Researcher: Which surface of the target does the binder cover?

Modeller: A short strand and the loop after it, on an AAA family ATPase from Xanthomonadaceae. The patch runs from a histidine through several aspartates to a hydrophobic, proline-rich stretch. All structures and outcomes here are computed predictions, and none comes from an experiment.

Researcher: The target sequence is: MRNSIIVHGPSGCGKTLHRVAIARHFGLAHILDDQDPHALPPGIHASTLLLTSVDLTGTREIAGCDVMTYQAAATAAGVFAPVSQCTGD

The starting minibinder, our first template, is: SLNHSFMSKELLEIAQQWFDFIKKKLDKGEDVSRAAKNLANMLLQNMGESEEFRDLREAAKEAKEHPEKFGEKEYEKMYRLFKAYSKAALAAQ

What happens with E10A and R34E together? Binder E10 rests against target H30, and binder R34 forms a salt bridge with target D36.

Modeller: The mutant is predicted to bind far worse. A10 only grazes H30, and E34 touches D36 without a salt bridge. Like charges probably repel there, though either mutation could contribute.

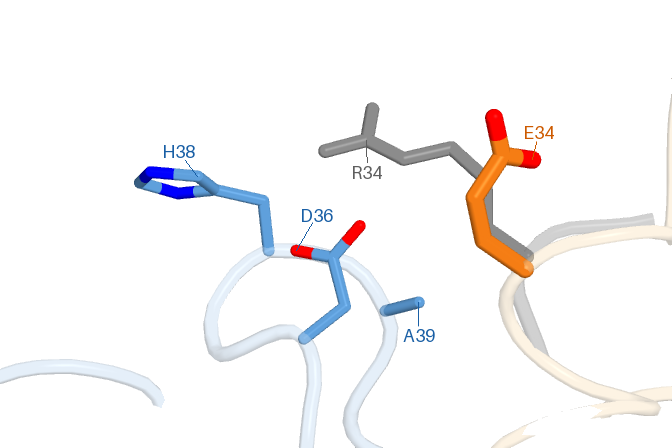
R34E near target D36, H38 and A39, with the old side chain gray, the new one orange and target residues blue. Each close-up shows one of several predicted models, with close polar atoms joined by dashes; the description keeps to bonds found in a majority of the models.

Researcher: And N38D? Binder N38 nestles against target Q35 and D36, makes a backbone hydrogen bond with Q35, and hydrogen-bonds to the backbone of D36 and A39.

Modeller: It comes out far behind in the prediction, with no reliable placement on the target. Aspartate keeps the shape, but probably fails because it cannot donate the amide's hydrogen bonds and brings negative charge to an acidic loop.

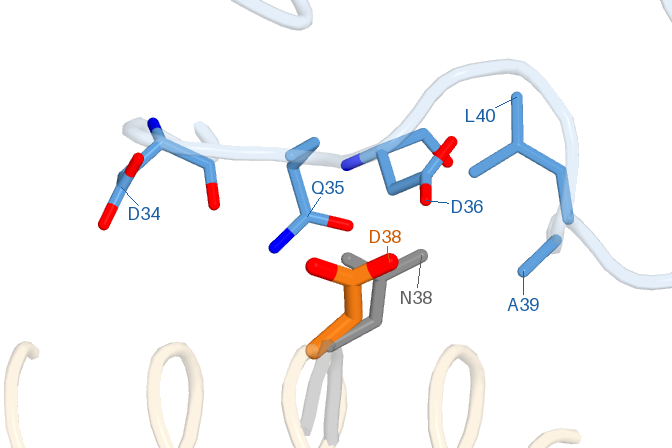
N38D, overlaid on the template's pose, beside target Q35, D36 and A39.

Researcher: What about N38F at that loop, with L11I, where the leucine contacts target H30?

Modeller: This pair ranks far worse, and its binding position is uncertain. Phenylalanine is bulky and cannot replace the amide's hydrogen bonds, a plausible cause, but L11I's share is unknown.

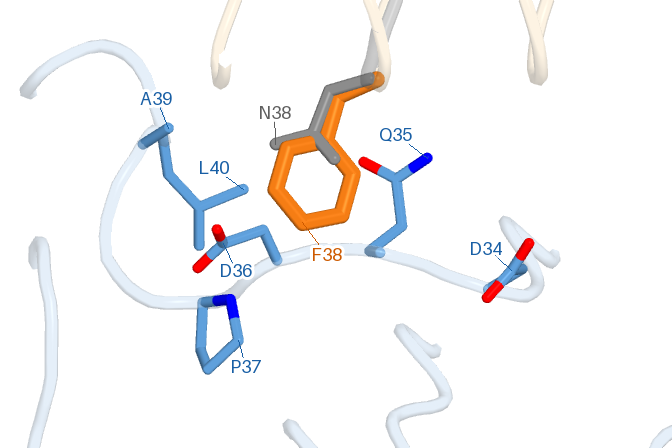
N38F, overlaid on the template's pose, beside target Q35, D36 and A39.

Researcher: R34F with N38I changes both the salt-bridging arginine and the loop-binding asparagine. How does it fare?

Modeller: Predicted binding is far worse, again without a dependable pose. Two hydrophobic side chains presumably leave the target's polar groups without partners.

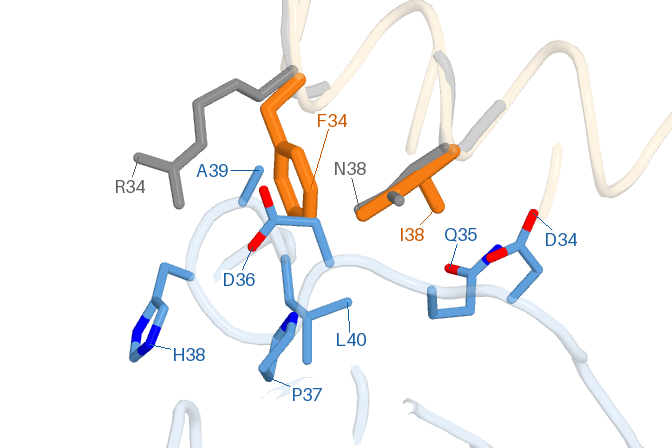
R34F and N38I, overlaid on the template's pose, near target Q35, D36 and A39.

Researcher: Binder K37, in the second helix, has no lasting target contact. What does K37R do?

Modeller: It comes out ahead in the prediction and becomes the template. R37 forms a salt bridge with target D34. The charge is unchanged, so arginine's reach and broad guanidinium group probably make the difference.

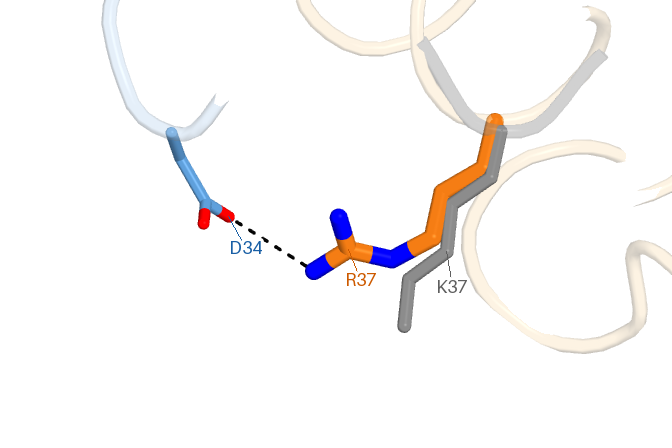
K37R beside target D34.

Researcher: Binder N41 hydrogen-bonds to the backbone of target D34. What about N41Y?

Modeller: That ranks worse. Y41 lies against D34 but loses the backbone bond. Binder Q45 gains a hydrogen bond to D34, apparently not enough to compensate.

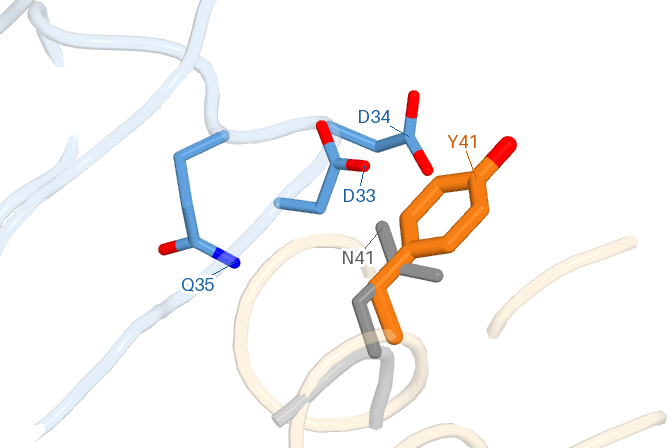
N41Y near target D33, D34 and Q35.

Researcher: And Q45I? Binder Q45 sits against target D33 and hydrogen-bonds to its backbone.

Modeller: The mutant falls far behind in the prediction. I45 still touches D33, but its side chain cannot hydrogen-bond, which likely explains much of the drop. Binder E10 also loses a hydrogen bond to target H30.

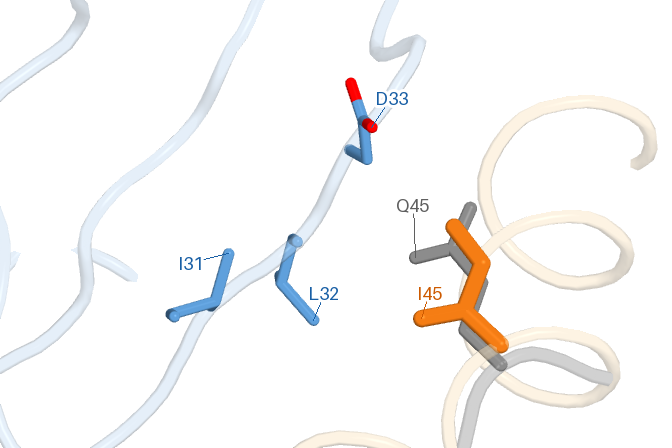
Q45I near target I31, L32 and D33.

Researcher: R37E reverses the charge of the residue paired with target D34. What follows?

Modeller: It is predicted to bind worse. E37 holds no stable contact, as expected of a carboxylate facing another carboxylate.

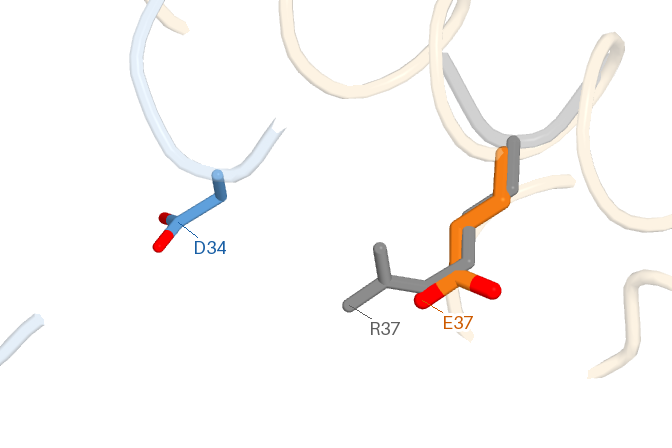
R37E beside target D34.

Researcher: How about R37Y at that salt bridge, plus A35G, where the binder's alanine just brushes target A39?

Modeller: Together they rank worse. G35 still brushes A39, while Y37 leans on target D34 and hydrogen-bonds to it, and binder N41 gains a bond to D34 too. Losing the charge pair may outweigh these gains, or glycine may loosen the helix.

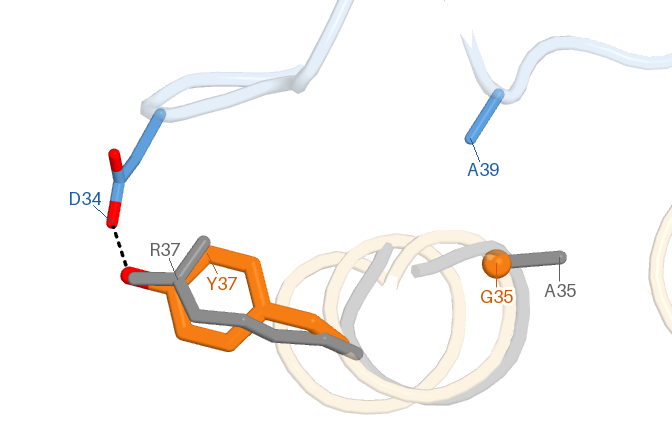
R37Y and A35G with target D34 and A39.

Researcher: What does Q45R do to the glutamine's hold on the backbone of target D33?

Modeller: The mutant is predicted to bind far worse. R45 forms a salt bridge with D33, and binder N41 gains a hydrogen bond to target D34. Yet, as with isoleucine, the backbone bond disappears, along with binder E10's bond to target H30. This suggests that glutamine's geometry matters more here than charge.

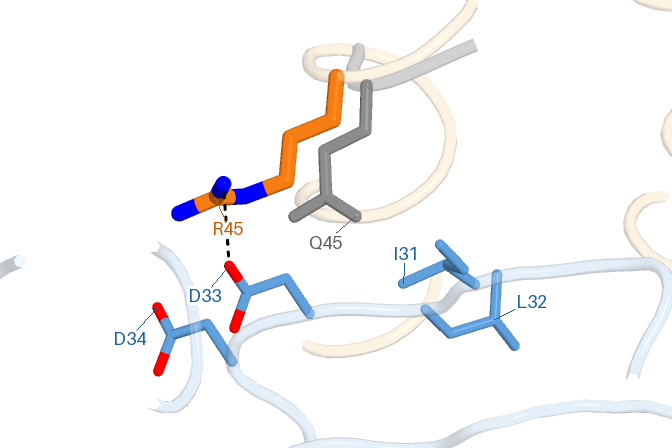
Q45R near target L32, D33 and D34.

Researcher: And R34H, replacing the arginine that pairs with target D36?

Modeller: It ranks about level, so the template keeps R34. H34 hydrogen-bonds to D36, suggesting that a hydrogen-bonding partner can stand in for the salt bridge.

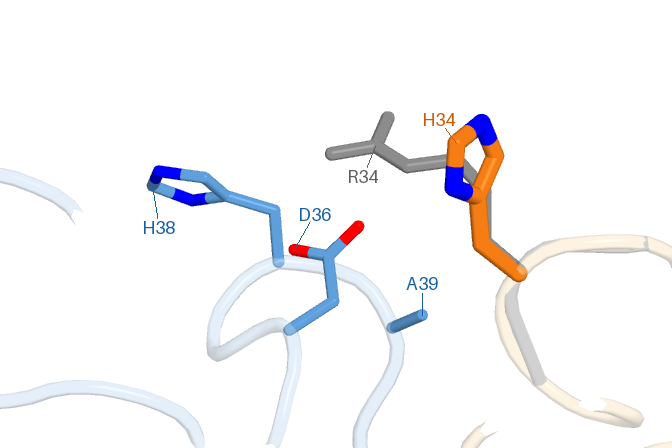
R34H near target D36, H38 and A39.

Researcher: Binder E10 both touches and hydrogen-bonds to target H30 in this template. What about E10V?

Modeller: Valine comes out behind in the prediction. It keeps the touch but not the hydrogen bond, which is the likely cost.

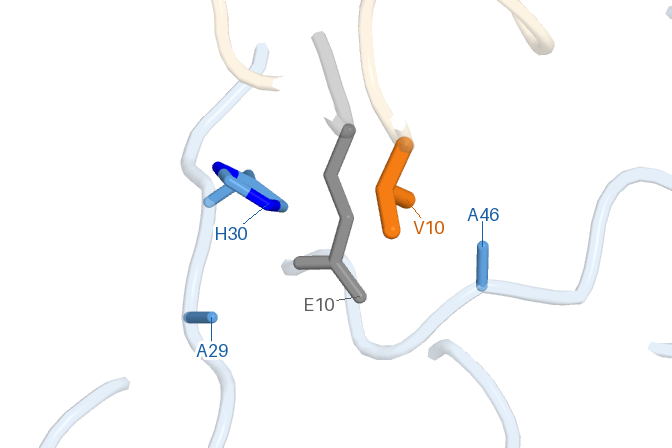
E10V near target A29 and H30.

Researcher: Now V32A with M42L. Binder V32 makes no persistent target contact, and binder M42 rests on target L32.

Modeller: The pair ranks better, and both mutations enter the template. A32 remains out of steady contact, L42 rests on L32, and binder E10 eases away from target H30. Leucine may fit more snugly, but the contacts don't explain the gain, and neither mutation can be credited alone.

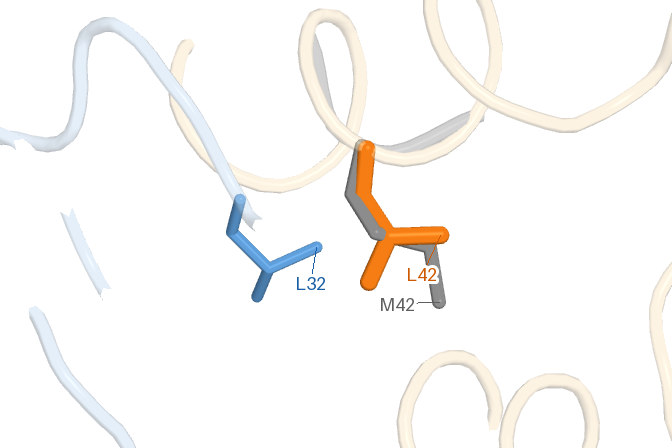
M42L beside target L32.

Researcher: What if R37V replaces the arginine bridging to target D34?

Modeller: Predicted binding is worse. V37 has no lasting contact, presumably being too short and nonpolar to engage the aspartate.

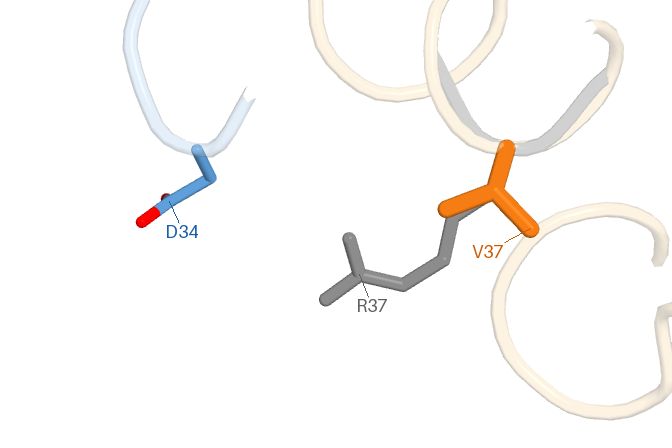
R37V beside target D34.

Researcher: And E10N with R37Y? Binder E10 now only skims target H30, while R37 still pairs with target D34.

Modeller: This mutant comes out far behind in the prediction. N10 also skims H30, Y37 touches and hydrogen-bonds to D34, and binder R34 settles against target D36. The lost salt bridge probably contributes, but the contacts don't account for so large a drop.

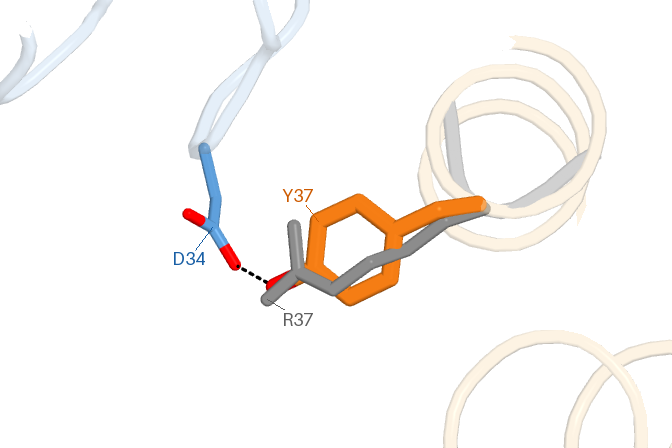
R37Y beside target D34.

Researcher: Binder W18, in the first helix, covers target L32, L40, P41 and I44. How does W18F do?

Modeller: It is predicted to bind better and becomes the template. F18 covers the same residues, while binder Q17 gains contact with target P41 and binder N41 a hydrogen bond to target D34. The smaller ring may still fill the patch while letting its neighbours settle closer.

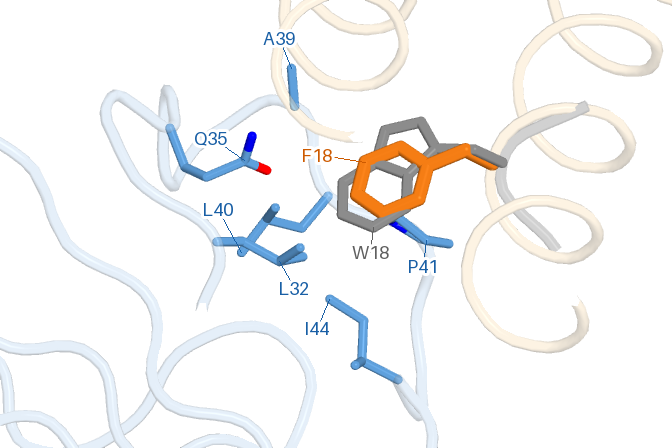
W18F among target L32, L40, P41 and I44.

Researcher: And F18L, changing the ring that spans that hydrophobic patch?

Modeller: Leucine ranks worse. It reaches only target P41. Binder Q17 loses its contact with P41 and a hydrogen bond to the backbone of target G43, and binder N41 loses its side-chain bond to target D34. Leucine seems too small to span the patch.

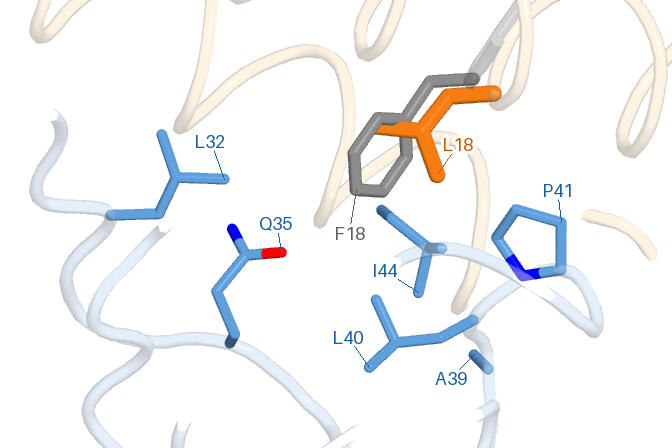
F18L among target L32, L40, P41 and I44.

Researcher: Which design is best overall?

Modeller: The template carrying W18F, V32A, K37R and M42L. It ranks far better than the start, with a confidently predicted interface.

Its sequence is: SLNHSFMSKELLEIAQQFFDFIKKKLDKGEDASRAARNLANLLLQNMGESEEFRDLREAAKEAKEHPEKFGEKEYEKMYRLFKAYSKAALAAQ

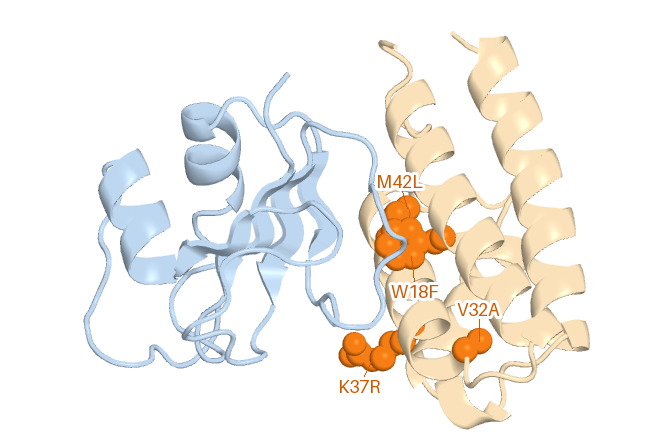
The final complex, with the target pale blue, the binder pale orange and side chains that differ from the start as orange spheres.

Researcher: So what does this target want from a binder?

Modeller: The predictions favor amides at binder N38, N41 and Q45, hydrogen-bonding to the target backbone along D33 to A39. They favor arginine at binder 37 for target D34, and arginine or histidine at binder 34 for target D36.

On the hydrophobic side, they favor phenylalanine at binder 18, over tryptophan or leucine, for target L32, L40, P41 and I44. Binder Q17 and F21 also meet that loop, and L42, favored together with A32, meets target L32. Binder E10, L11 and I14 cover target H30, with glutamate preferred to valine at 10.

They argue against acidic side chains facing the aspartates, shrinking position 18 to leucine, and trading backbone hydrogen bonds for bulk or even a new salt bridge.